Residue replacements in a nanobody designed against clostridial MIF

Target, macrophage migration inhibitory factor (MIF) from Clostridia: MPYIQISMSEKLDDKKIESLKAMLGEKIALLPGKSEAVLMIQIDDGKTMFFAGEAGKCAMVQVHLYKESPKEAKALFSSEVLKSLSEMADLPIDRIFLNFAEHSEWATRGSLK

Starting nanobody: QVQLVESGGGVVQPGRSLRLSCAASGSLSSIVLGGWYRQAPGKQRELVASIWRSDGYTNYADSVKGRFTISRDNSKNTMYLQMNSLKPEDTAVYYCYAISMSINSGGNYIFDRYWGQGTQVTVSS

Predicted complex (target, then binder):
Amino acid sequence: MPYIQISMSEKLDDKKIESLKAMLGEKIALLPGKSEAVLMIQIDDGKTMFFAGEAGKCAMVQVHLYKESPKEAKALFSSEVLKSLSEMADLPIDRIFLNFAEHSEWATRGSLK
Amino acid sequence: QVQLVESGGGVVQPGRSLRLSCAASGSLSSIVLGGWYRQAPGKQRELVASIWRSDGYTNYADSVKGRFTISRDNSKNTMYLQMNSLKPEDTAVYYCYAISMSINSGGNYIFDRYWGQGTQVTVSS
């Protein structure tokens, strides 16, 4: 059900990619009713990206959820994910951003829920 | 500002039950999330269960779903982990934890994490 897309300017090696996937799988459980078993992850590294007019050293995390999650859970999830991504990818924390998109409709297993 | 003390660990046979307790003291009004982690010898620490203060929403690791139940008694400031149908794979040091939340003057969330000392659970014949 949850879908997370990460876009980042720096290229990561395969081990860092696996570590990032594992971290997201752990942290998604902070959101009530979510687990790694239903989590989809897309990682787009090595992208041409600018923030504040400056190239590189940046990332964007898009978190798509079916239905709303509590604000406190989303805040904790964001803090944990952003800190870990900054450390793993060696990116300045002030050049990494995260948003949520909460959808009322989600199709799974061939039909609308 | 938050102190957590676990109890209830021990040695039990497979198939039996244990109930862990985590008593909290200090500045508890800011706590938003409580839970249990465990660490088996030679393994990485893993989340076992968590419970949100606001509505009591719970999450469980897949390996314990249907066997473990987390709960909270607000009158005693104590969190519990009921562990049923214990398996040798559940052998670990169990740590309770709590997360507090505050908002700084700039409107940003600040989180602090607190840990108990750990209690040993051993499941063997």
């Amino acid at each position: 059900m949850p879908y997370i897309q990460i876009s980042m300017s720096e290229k990561l090696d395969d081990k860092k990619i696996e570590s990032l996937k594992a971290m997201l799988g752990e942290k998604i459980a902070l959101l009530p009713g979510k687990s790694e078993a239903v989590l989809m992850i897309q990682i787009d590294d090595g992208k041409t990206m600018f923030f504040a007019g400056e190239a590189g050293k940046c990332a964007m995390v898009q978190v798509h959820l079916y239905k709303e999650s509590p604000k406190e859970a989303k805040a904790l999830f964001s803090s944990e994910v952003l800190k870990s991504l900054s450390e793993m990818a060696d990116l300045p924390i002030d050049r990494i951003f995260l948003n949520f998109a909460e959808h009322s409709e989600w199709a799974t297993r061939g039909s609308l829920k | 500002q938050v102190q957590l003390v676990e109890s209830g660990g021990g040695v039990v046979q497979p198939g039996r039950s244990l109930r862990l307790s985590c008593a909290a003291s200090g500045s508890l009004s800011s706590i938003v999330l409580g839970g249990w982690y465990r660490q088996a010898p030679g393994k990485q620490r893993e989340l076992v269960a968590s419970i949100w203060r606001s509505d009591g929403y719970t999450n469980y690791a897949d390996s314990v779903k249907g066997r473990f139940t987390i709960s909270r008694d607000n009158s005693k400031n104590t969190m519990y982990l009921q562990m049923n149908s214990l398996k040798p794979e559940d052998t670990a040091v169990y740590y309770c934890y709590a997360i507090s939340m505050s908002i700084n003057s700039g409107g940003n969330y600040i989180f602090d994490r607190y840990w108990g000392q750990g209690t040993q659970v051993t499941v063997s014949s």

Residues are numbered sequentially along each chain, not by an antibody scheme. The site comprised target residues E26, A29, L30, K71, E72, A73, A75, L76, S79 and E80, all in helices, and P32 in a loop. The nanobody initially met it through CDR2 (W52, Y57, N59) and CDR3 (I99, M101, Y109, F111, R113). All structures and binding outcomes below were computed, and none was measured in an assay. Each trial was built on and compared with the current lead, at first the starting nanobody. Replacements always refer to binder residues.

Trial 1. Y57->F altered a CDR2 tyrosine that lay against target P32 and G33 and hydrogen-bonded to the G33 backbone. It yielded a binder predicted to grip the target about as firmly as the current lead, and was not kept. Phenylalanine preserved the packing without the hydrogen bond, suggesting that this bond contributed little.

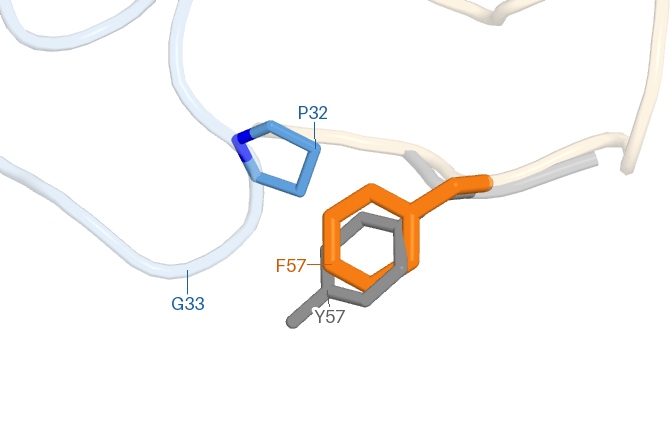
Y57->F beside target P32 and G33, with the old side chain in gray, the new one in orange and target residues in blue. These views use one predicted model apiece and draw its polar contacts as dashes; the discussion ignores those that don't recur across predictions.

Trial 2. F111->V shrank a CDR3 side chain that rested on target A75, L76 and S79. Predicted binding held, and the lead was unchanged. Valine still reached L76 and S79, while binder M101 picked up A75 and binder Y57 lost its packing on target G33. The patch apparently did not require an aromatic ring, perhaps because M101 compensated.

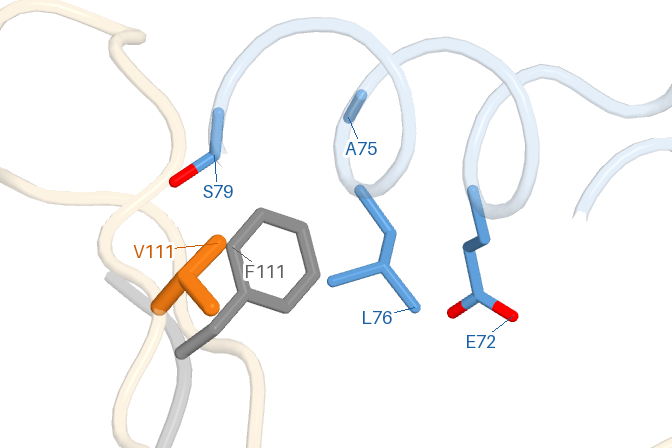
F111->V with target E72, A75, L76 and S79.

Trial 3. Y109->K replaced a CDR3 tyrosine packed against target K71 and A75. Once it was made, the modelled interaction was undermined, and the variant was dropped. No reliable pose emerged. Losing a broad ring and placing a positive charge near target K71 could both have contributed.

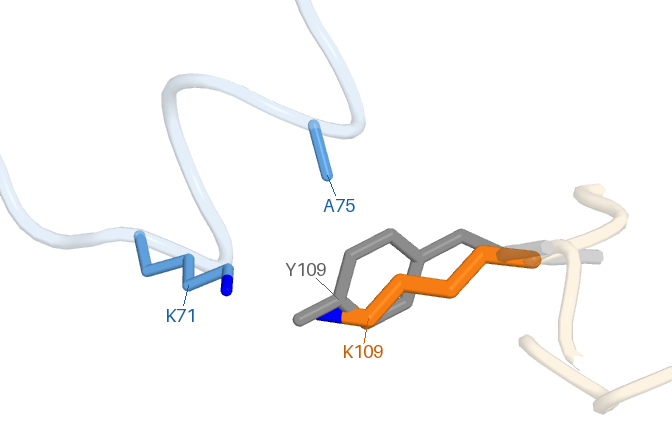
Y109->K with target K71 and A75.

Trial 4. N59->D introduced a charge where the CDR2 asparagine hydrogen-bonded to the backbone of target A29 and G33. The binder was predicted to be about as potent as the current lead, which stayed in place. Aspartate, lacking the amide donor, made no stable contact, while binder W52 gained packing on target L76. The asparagine's bonds therefore seemed dispensable.

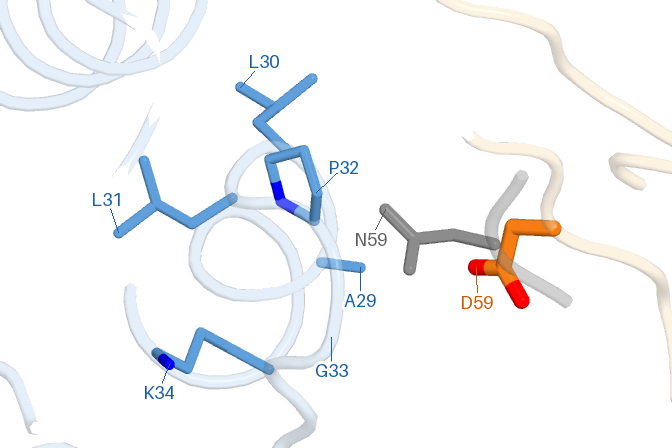
N59->D with the target stretch from A29 to K34.

Trial 5. Y57->I + I99->L changed the tyrosine on target P32 and G33 and a CDR3 isoleucine on target L76. This binder underperformed the current lead in predicted binding and was discarded. It could not be placed with confidence. Either losing the flat ring against the proline or reshaping the side chain against L76 might have been responsible.

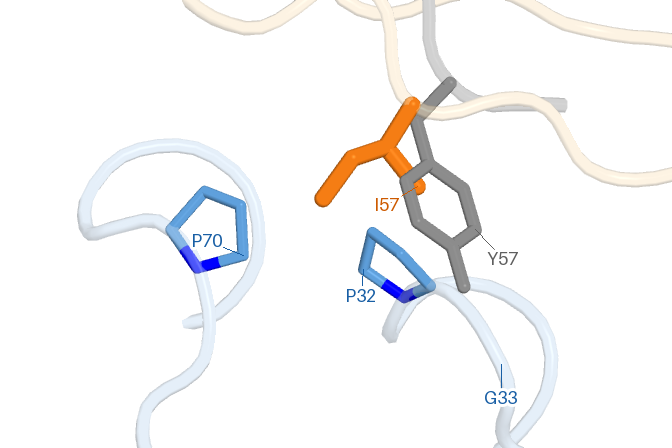
Y57->I with target P32, G33 and P70.

Trial 6. With Y57->D + Y109->V, which removed the rings on target P32 and G33 and on target K71 and A75, the binder was predicted to hold the target less firmly. It was set aside, with no dependable pose. Short side chains probably covered these surfaces poorly, although the two effects could not be separated.

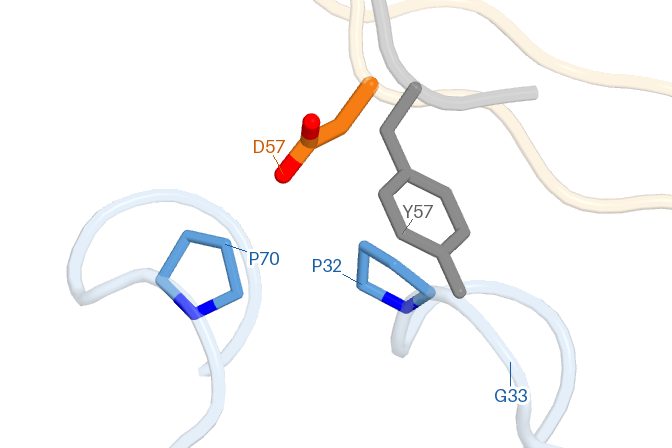
Y57->D with target P32, G33 and P70.

Trial 7. R113->K exchanged the CDR3 arginine that formed a salt bridge with target E80. The resulting binder was predicted to grip about as firmly as the current lead and was not adopted. Lysine kept the bridge, though it lay near the like charge of target K27, and binder W52 gained contact with target L76. Either long, positive side chain appeared adequate.

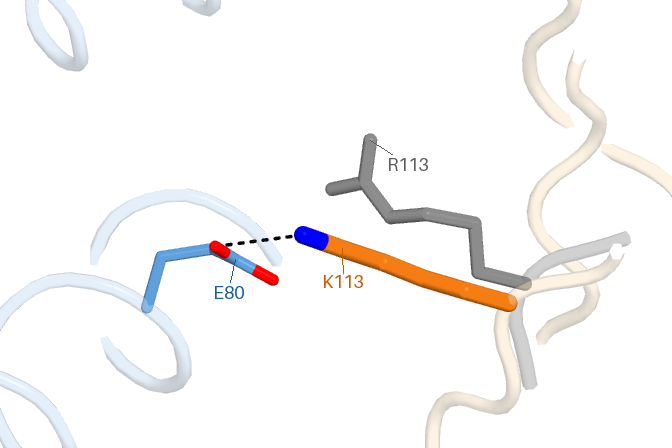
R113->K with target E80.

Trial 8. Y57->W + Y109->R replaced the tyrosines on target P32 and G33 and on target K71 and A75. Predicted binding worsened, and the pair was dropped. The pose was uncertain. Arginine may have been repelled by target K71, as proposed for lysine in trial 3, so tryptophan at binder position 57 could not be judged separately.

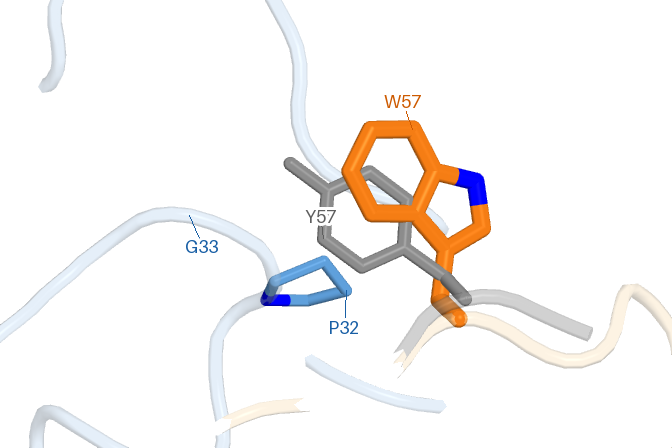
Y57->W with target P32 and G33.

Trial 9. F111->L again changed the residue covering target A75, L76 and S79. The modelled interaction was weakened, and the lead stood. No trustworthy pose was obtained, so contacts offered no explanation. Because the smaller valine had been tolerated, side-chain shape was a likelier cause than lost bulk.

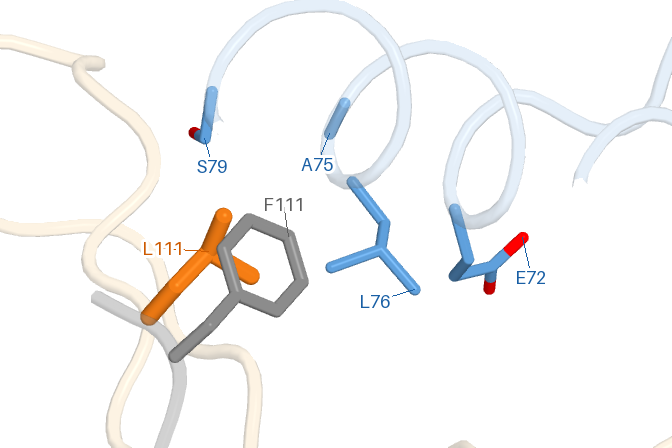
F111->L with target E72, A75, L76 and S79.

Trial 10. L33->H altered a CDR1 leucine that only grazed target L30 and L76. The binder was predicted to be more potent and became the current lead. Histidine packed against both leucines. Binder W52 gained target L76, binder S54 hydrogen-bonded to target E72, and binder Y57 lost its packing on target G33. The flat ring probably fitted this surface better and may have helped seat CDR2.

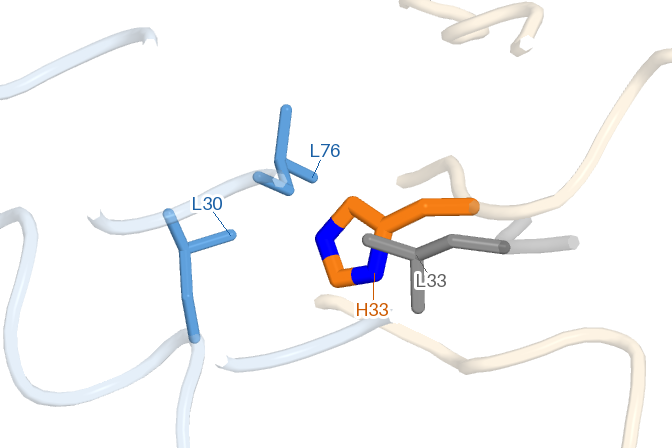
L33->H with target L30 and L76.

Trial 11. R113->H replaced the arginine that paired with target E80 and, in this lead, lay near target K27. The variant fell short of the current lead in predicted binding and was not kept. Histidine avoided the like-charge contact but made only a hydrogen bond to E80. Being shorter and mostly neutral, it probably could not supply the attraction that arginine and lysine did.

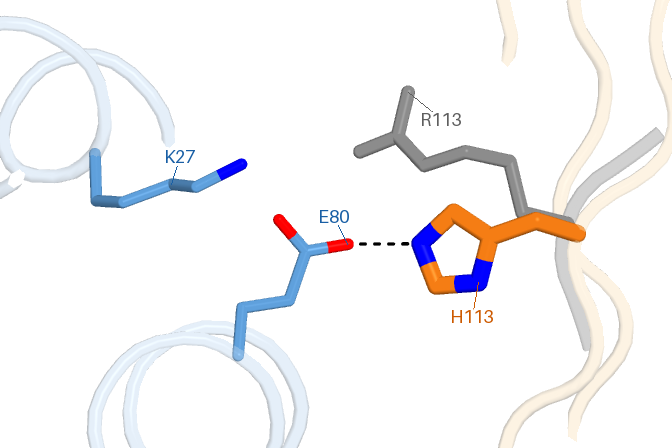
R113->H with target K27 and E80.

Trial 12. S54->K + D55->G changed a CDR2 serine hydrogen-bonded to target E72 and an adjacent aspartate with no stable target contact. With this pair, the binder was predicted to hold the target more firmly, and it became the current lead. Neither new residue made a lasting contact, so the interface did not explain the gain. A more positive loop near E72, or the backbone freedom of glycine, may have helped.

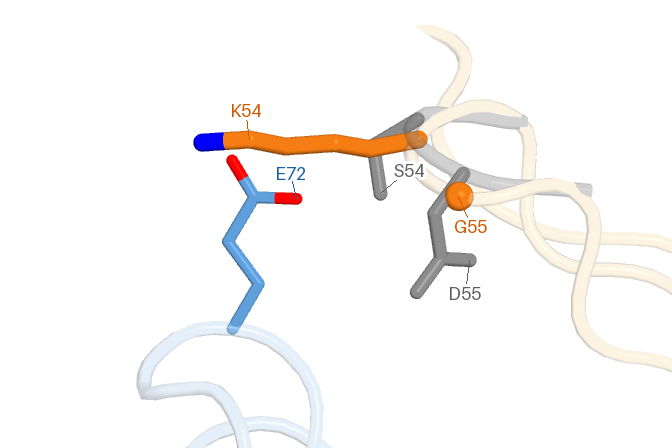
S54->K + D55->G with target E72.

Trial 13. S30->N + V32->A changed a CDR1 serine with no persistent target contact and a valine that brushed target E72. The pair yielded a predicted grip similar to that of the current lead and was not retained. Neither new residue engaged the target, although binder Y57 gained packing on target P70. Both positions seemed peripheral in this lead.

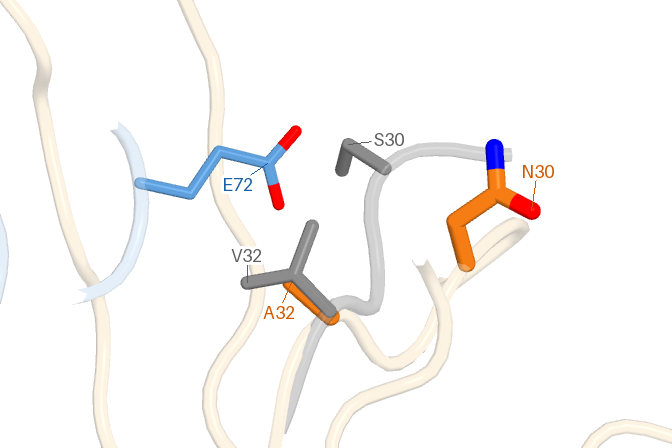
S30->N + V32->A with target E72.

Trial 14. V32->A + S102->V combined the same trimming near target E72 with a change to a CDR3 serine that had no stable contact. Predicted binding held, and the lead remained. Neither new side chain settled on the target, and binder Y57 again reached target P70. The light valine contact again appeared expendable.

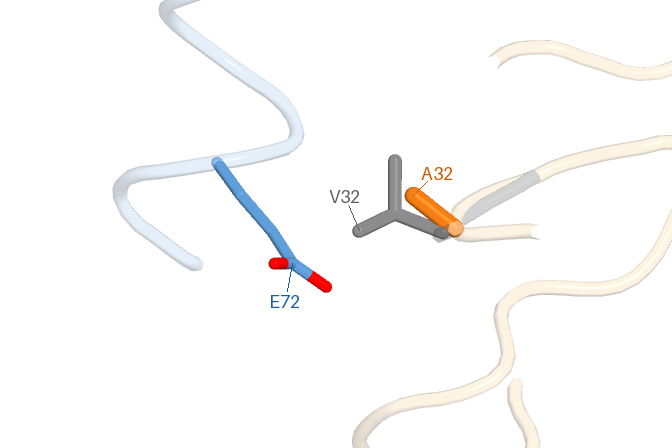
V32->A with target E72.

Trial 15. L28->T + F111->I changed a CDR1 leucine without steady target contact and the phenylalanine on target A75, L76 and S79. The modelled interaction was strengthened, and this design became the current lead. T28 made no stable contact, while I111 kept A75 and L76 but not S79. Binder M101 gained target A75 and L76, and binder V32 packed on target E72. Binder H33 lost target L30, and binder R113 was no longer close to target K27. Isoleucine, beta-branched like valine and unlike leucine, may have let M101 settle against the helix, but its effect was not isolated from that of T28.

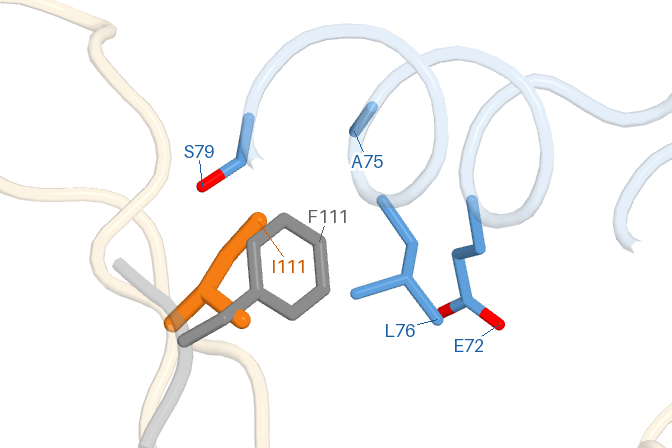
F111->I with target E72, A75, L76 and S79.

Trial 16. H33->A + K54->S removed the ring resting on target L76 and a lysine that only skimmed target E72. The binder was predicted to be far less potent than the current lead and was rejected. It had no credible pose. Since serine had occupied position 54 in earlier leads, losing the histidine was the likelier cause, though neither replacement was tested alone.

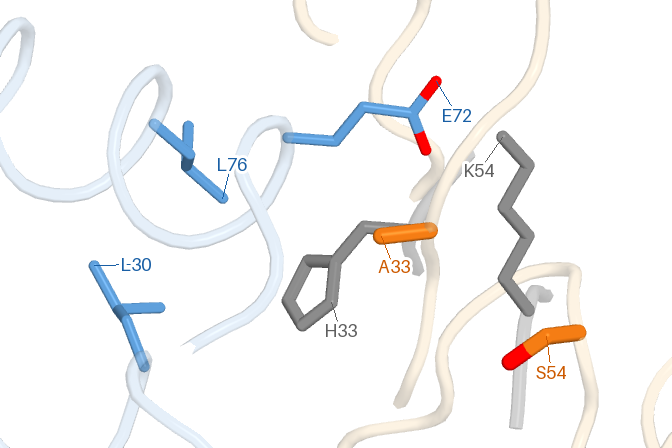
H33->A + K54->S with target L30, E72 and L76.

The best design overall came from trial 15 and carried L28->T + L33->H + S54->K + D55->G + F111->I. It was predicted to bind far better than the starting nanobody, with moderate confidence in the modelled interface.

Final nanobody: QVQLVESGGGVVQPGRSLRLSCAASGSTSSIVHGGWYRQAPGKQRELVASIWRKGGYTNYADSVKGRFTISRDNSKNTMYLQMNSLKPEDTAVYYCYAISMSINSGGNYIIDRYWGQGTQVTVSS

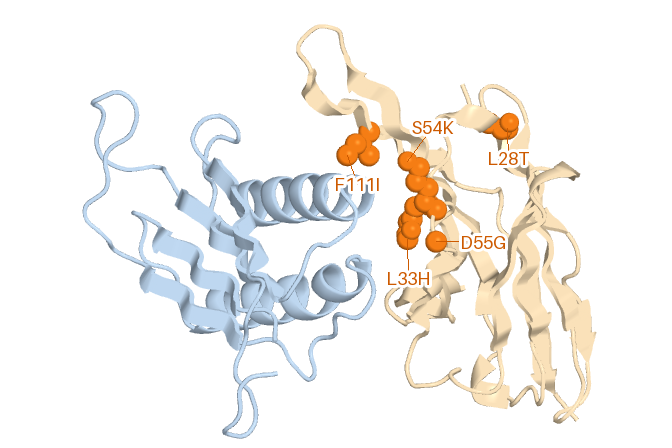
The whole final complex, with the target in pale blue, the binder in pale orange and side chains that differ from the start as orange spheres.

Overall, the predictions favored close packing around target L76 and its neighbors E72, A73 and A75, shared among binder H33, W52, I99, M101 and I111, with W52 also hydrogen-bonding to the backbone of target L30. They favored histidine over leucine at binder position 33, and isoleucine, valine or phenylalanine over leucine at 111. At the edges, they favored tyrosine at binder 109 against target K71 and A75, tyrosine or phenylalanine at 57 against target P32, and arginine or lysine at 113 opposite target E80. Binder K54 and G55 were favored as a pair, without a clear contact to explain it, whereas the replacements tried at binder 30, 32, 59 and 102 made little difference. The predictions argued against lysine at 109 and histidine at 113. Less certainly, because these came only in pairs, they also argued against arginine or valine at 109, non-aromatic residues at 57 and alanine at 33.